The target is the glycine cleavage system H protein from Tuberaceae.

Target sequence: MASLLRSMLTRPVFKPTCAARAVVYRRNFTAGNYFLSKKYTEDHEWVLLSDPSKNIATIGITEYAQNALGEVVFVDLPEAETEFETGDVIGAVESVKSASDILSPVSGKVVESNQELSGTPKLINKSAEDDGWICKMEVNDPTQIETLMSKDAYDAYVKGGDH

Starting minibinder sequence: SEEERRELFRILIEAFNEMVAEIAKRDLPPEISLEIAKEIRELFSEVLKERGMEEEKELFDRIFDRLERKIERRMEKRRREEEEEEQ

Nothing here is measured: all structures and outcomes are computed predictions.

Q: Do I to S at position 63 and R to N at position 73 make the starting design a weaker binder?

A: Yes, much weaker in the prediction. Binder I63 rests against target F74 and E94, while binder R73 has no steady partner. The mutant cannot be placed reliably. Small, polar serine probably covers the F74 ring poorly, though the two replacements are not tested separately.

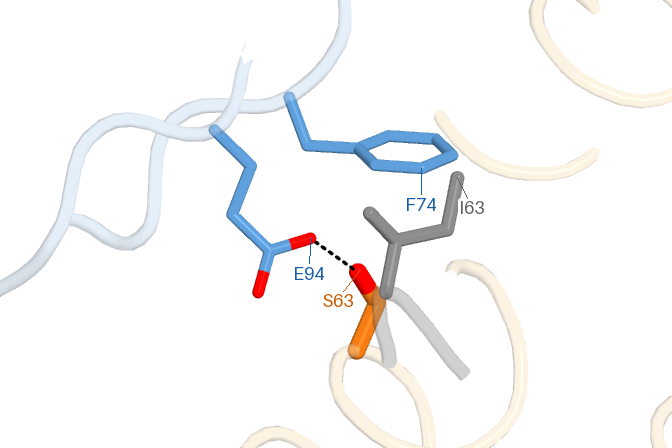
I to S at position 63, with the old side chain gray, the new one orange, and target F74 and E94 blue. The close-ups each come from a single predicted structure, whose polar contacts are dashed; the text counts only contacts that most of the models share.

Q: Is L to A at position 59, with R to K at position 62, a gain or a loss for binding?

A: A large predicted loss. Binder L59 lies against target V73, and binder R62 forms a salt bridge with target E94. No convincing complex emerges for the mutant. Lysine keeps the charge but lacks arginine's broad hydrogen-bonding head, which may be part of the cost.

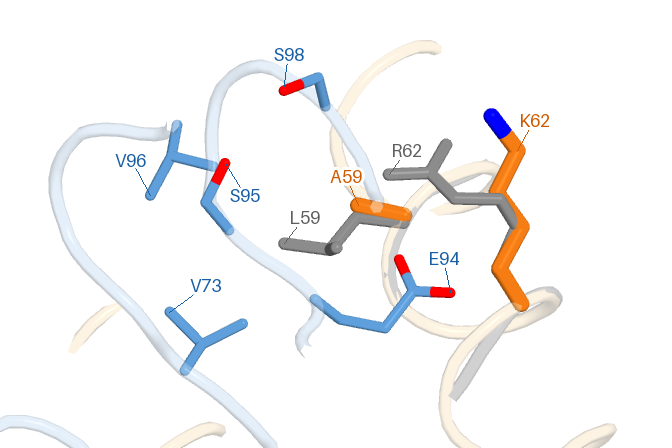
L to A at position 59 and R to K at position 62, overlaid on the earlier pose near target V73 and E94.

Q: What do F to I at position 16 and L to N at position 59 do to the strength of the complex?

A: They are predicted to weaken it. Binder F16 and L59 meet the target's hydrophobic neighbours F74 and V73, respectively. The mutant's position is uncertain, but trading away an aromatic ring while adding a polar amide plausibly suits this greasy patch less well.

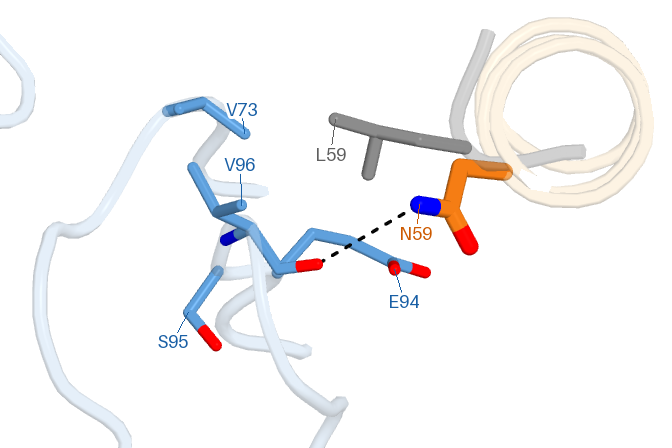
L to N at position 59, near target V73, E94 and V96.

Q: Does binding weaken with R to Y at both positions 62 and 74?

A: Yes, it is expected to fall sharply. These binder arginines pair with target E94 and E79, respectively. Uncharged tyrosine can form neither salt bridge, which may explain why the mutant has no dependable placement.

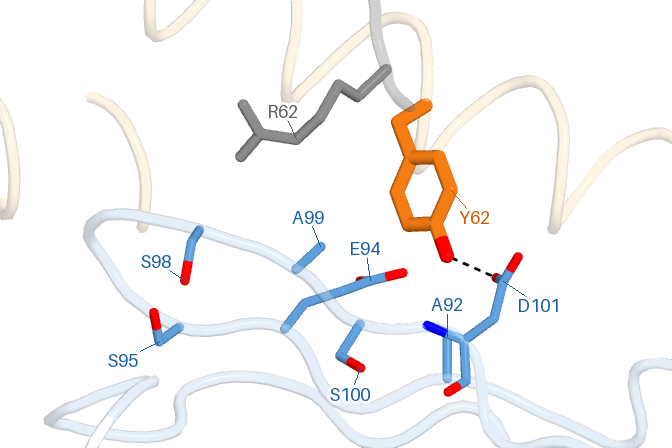
R to Y at position 62, near target E94, S95 and S98.

Q: Would you call F to I at position 9, with R to K at position 66, a gain or a loss?

A: A heavy computed loss, with no clear binding arrangement. Binder F9 covers target V96. Binder R66 lies across target F74, D76 and A92 and bridges to E94 and D101. Lysine probably cannot span those acids as arginine does, although the missing ring at position 9 could also matter.

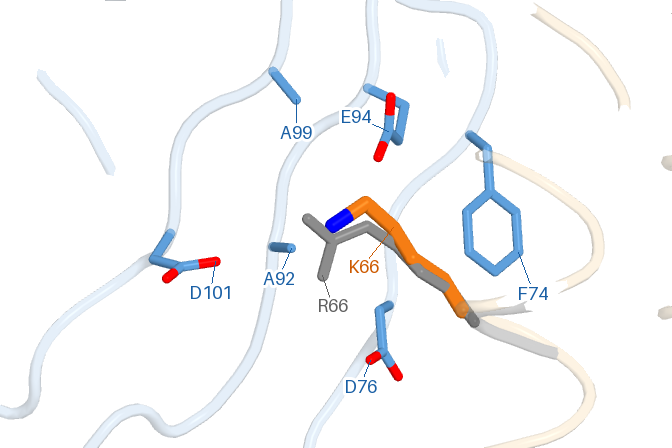
R to K at position 66, overlaid on the earlier pose near target F74, D76, E94 and D101.

Q: How do V to I at position 20 and R to E at position 74 affect the complex?

A: They weaken it in the model, so the starting design remains the best design so far. Binder V20 only grazes target F74 and S118, and binder R74 pairs with target E79. Glutamate could turn that attraction into repulsion, and isoleucine adds bulk, but the mutant's placement is too uncertain to check either idea.

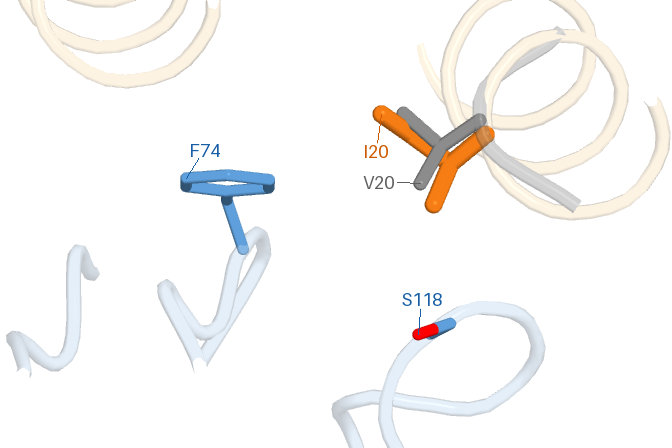
V to I at position 20, overlaid on the earlier pose near target F74 and S118.

Q: Do L to G at position 59 and K to W at position 70 make this a weaker binder?

A: No, a far stronger one by prediction, and both replacements are carried forward. Binder G59 gives up leucine's contact with target V73 and just brushes V96. Binder W70 skims target D76, where lysine skimmed D76, L77 and E79.

The new contacts arise elsewhere: binder F16 reaches target V73, binder F60 settles on target V96, and binder R62 hydrogen-bonds to the backbone of target S95. Removing leucine may let the helices seat differently, but neither replacement can be credited alone.

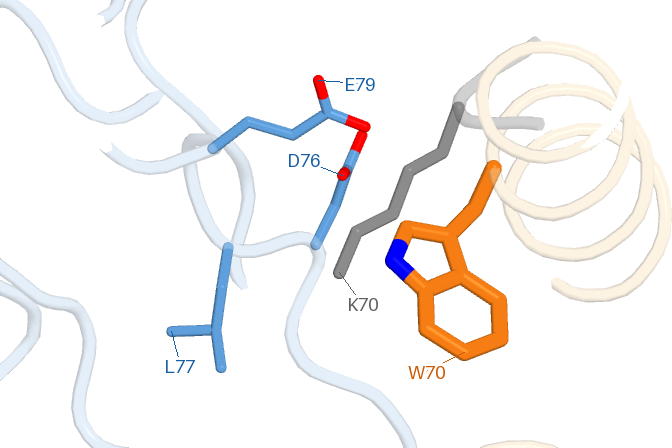
K to W at position 70, near target D76, L77 and E79.

Q: Is the mutant with E to I at position 56 and R to K at position 66 a gain or a loss?

A: A large predicted loss against the best design so far. Binder E56 hardly reaches target V96, whereas binder R66 lies on target F74 and now forms salt bridges with D76, E94 and D101. The mutant finds no reliable fit. A second setback involving K66 suggests that this acidic cluster wants more than a positive charge.

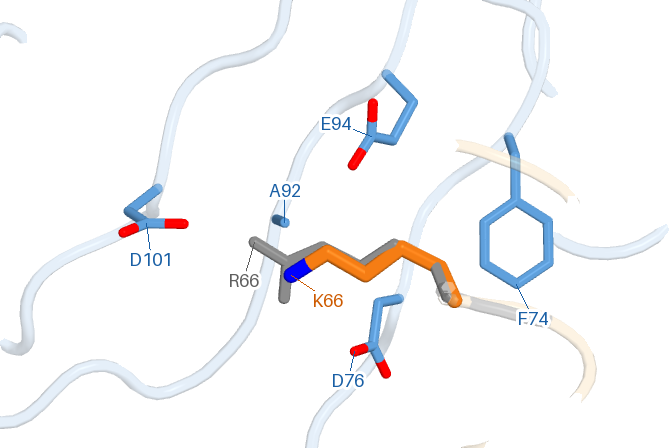
R to K at position 66, overlaid on the earlier pose near target D76, E94 and D101.

Q: What does R to D at position 10 do to the strength of the complex?

A: It strengthens the modelled complex, and D10 joins G59 and W70 in the best design so far. Binder R10 has no steady target contact, while the new aspartate sits near target E71. Like charges should repel, so the contacts do not explain this gain.

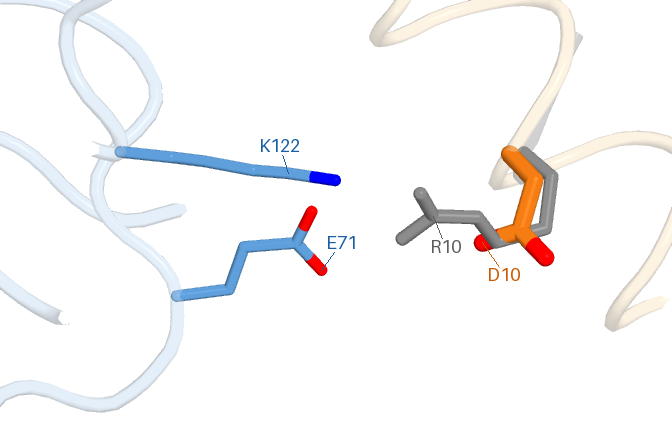
R to D at position 10, near target E71 and K122.

Q: Is binding weaker with F to H at position 60 and I to L at position 63?

A: Yes, far weaker as computed, with no trustworthy placement. Binder F60 covers target V96, and binder I63 nestles among target V73, F74, E94 and V96. Histidine is more polar than phenylalanine, and leucine branches at a different carbon from isoleucine, so either could spoil a close hydrophobic fit.

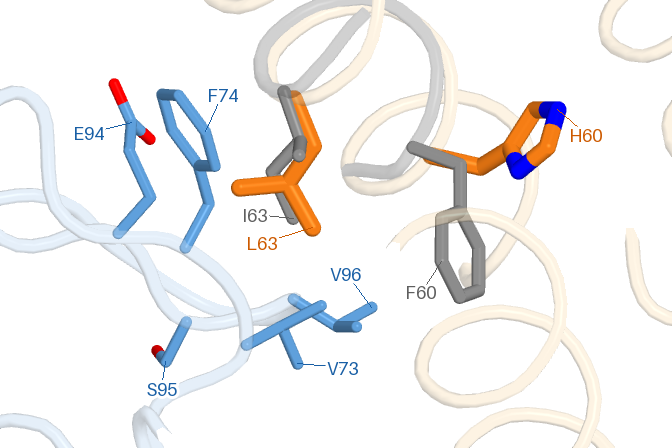
F to H at position 60 and I to L at position 63, overlaid on the earlier pose near target V73, F74 and V96.

Q: Do I to V at position 63 and R to K at position 66 amount to a gain or a loss?

A: A predicted loss. Of isoleucine's target partners, the shorter V63 keeps only V73. Binder K66 lies against target F74 and E94 and retains the E94 salt bridge, but not those to D76 and D101. Binder F16 also leaves target F74 and binder N17 leaves target P121, although binder A24 gains target S118. Both replacements look conservative, yet each new side chain engages less of the target.

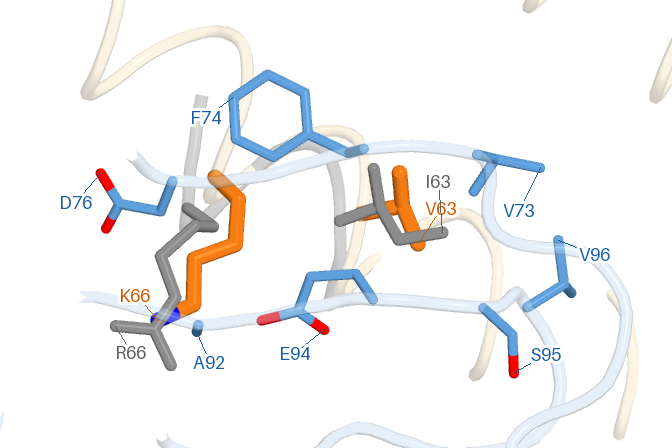
I to V at position 63 and R to K at position 66, near target V73, F74, D76 and E94.

Q: What happens to the complex with E to T at position 56 and K to Q at position 77?

A: Nothing notable in its predicted strength, and neither replacement is kept. Binder E56 by now rests on target V96, which threonine only brushes. Binder K77 and Q77 both just skim target E79. Binder R66 adds packing against target E94, while binder I63 loses target F74. Neither original charge appears essential.

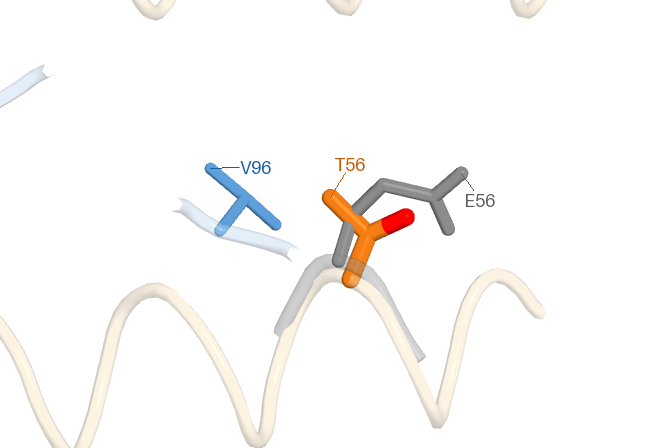
E to T at position 56, beside target V96.

Q: Does F to Y at position 60 make the binder weaker?

A: Yes, the prediction is weaker binding. Tyrosine still covers target V96, but binder F9 loses that residue and binder I63 loses target F74. Other shifts look favorable yet do not compensate: binder R66 presses on target E94, binder R74 pairs with target E79, and binder D10 is no longer close to target E71. The added hydroxyl seemingly disturbs the surrounding hydrophobic packing.

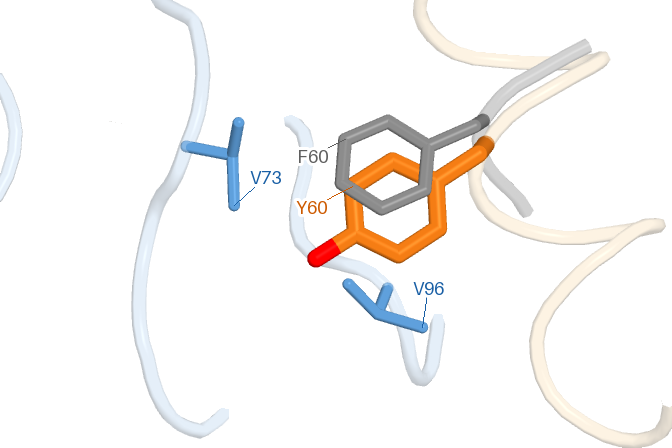
F to Y at position 60, near target V73 and V96.

Q: Is N to L at position 17, with K to R at position 38, a gain or a loss?

A: A loss, according to the model. Binder N17 touches target P121, and leucine extends this to V73 and K122. Binder position 38 has no steady partner either way. Binder I13, A24 and R66 gain packing on target V96, S118 and E94, respectively, but binder F16 loses target F74 and binder V20 loses target S118. Those lost contacts may matter more than the new ones, though an indirect effect of R38 remains possible.

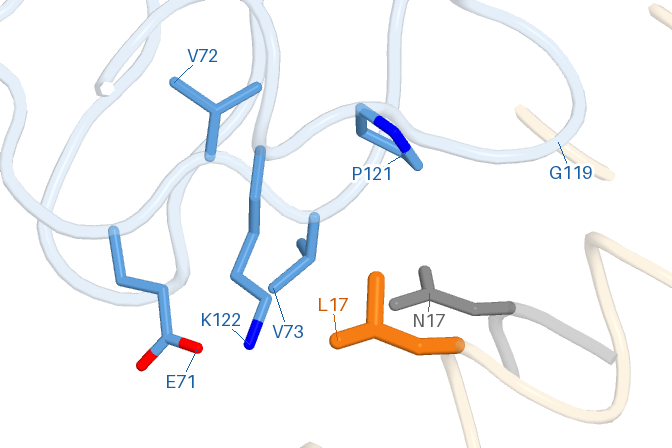
N to L at position 17, near target V73, P121 and K122.

Q: What does W to F at position 70 do to the strength of the complex?

A: It greatly weakens the predicted complex. Binder W70 only brushes target D76 and L77, yet the phenylalanine mutant has no settled placement. This single replacement shows that tryptophan matters here. Its light contacts do not explain why, though its larger ring or its ring NH might contribute.

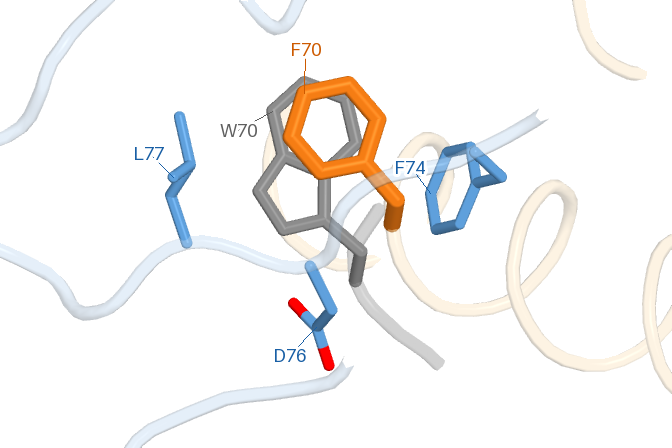
W to F at position 70, near target F74, D76 and L77.

Q: Do R to Y at position 62 and R to Q at position 66 weaken binding?

A: Yes, severely in the prediction, leaving no credible complex. Binder R62 pairs with target E94 and hydrogen-bonds to the backbone of loop residues S95, V96 and S98. Binder R66 bridges target D76, E94 and D101. Two neutral side chains presumably leave this acidic surface without its charged partners.

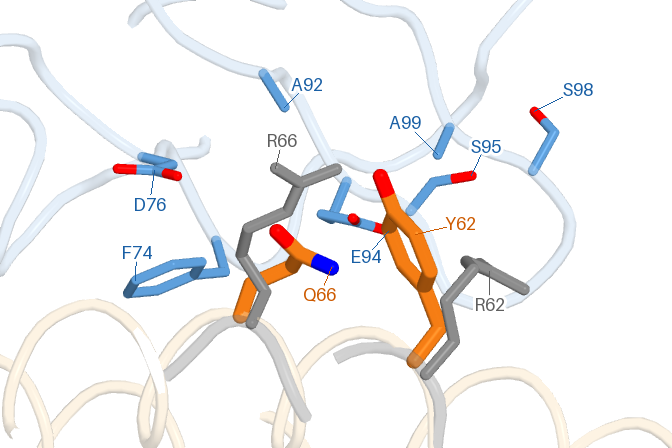
R to Y at position 62 and R to Q at position 66, overlaid on the earlier pose near target D76, E94 and S95.

The best design overall carries R to D at position 10, L to G at position 59 and K to W at position 70. It is predicted to bind far better than the start, with a confidently modelled interface.

Final sequence: SEEERRELFDILIEAFNEMVAEIAKRDLPPEISLEIAKEIRELFSEVLKERGMEEEKEGFDRIFDRLERWIERRMEKRRREEEEEEQ

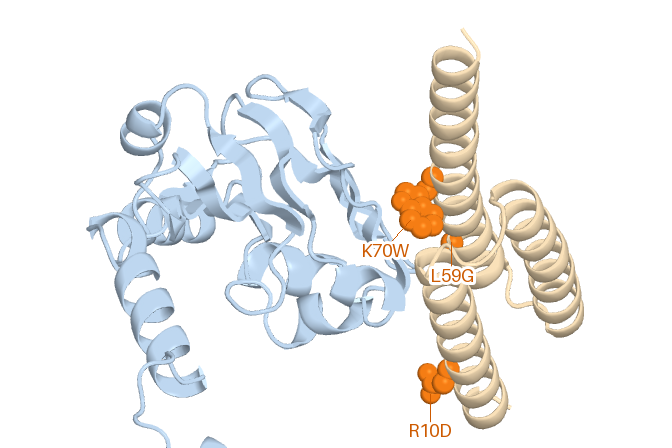
The final complex, with the target pale blue, the binder pale orange, and side chains that differ from the start as orange spheres.

The predictions favor a binder that covers target V73, F74 and V96 with closely fitted hydrophobic side chains: F9, I13, F16 and V20 on its first helix, and F60, I63 and L67 on its third. Beside that patch they favor arginine at binder position 62, for target E94 and the adjoining loop backbone, and at 66, for target D76, E94 and D101. They also favor binder G59 together with W70, and D10, although direct contacts explain these poorly.

The clearest things to avoid in the binder are tyrosine at 60 and phenylalanine at 70, each unfavorable alone. Every mutant that alters R62, I63 or R66 also loses predicted binding, always with two replacements at once, so even lysine for arginine, or leucine or valine for isoleucine, looks risky there.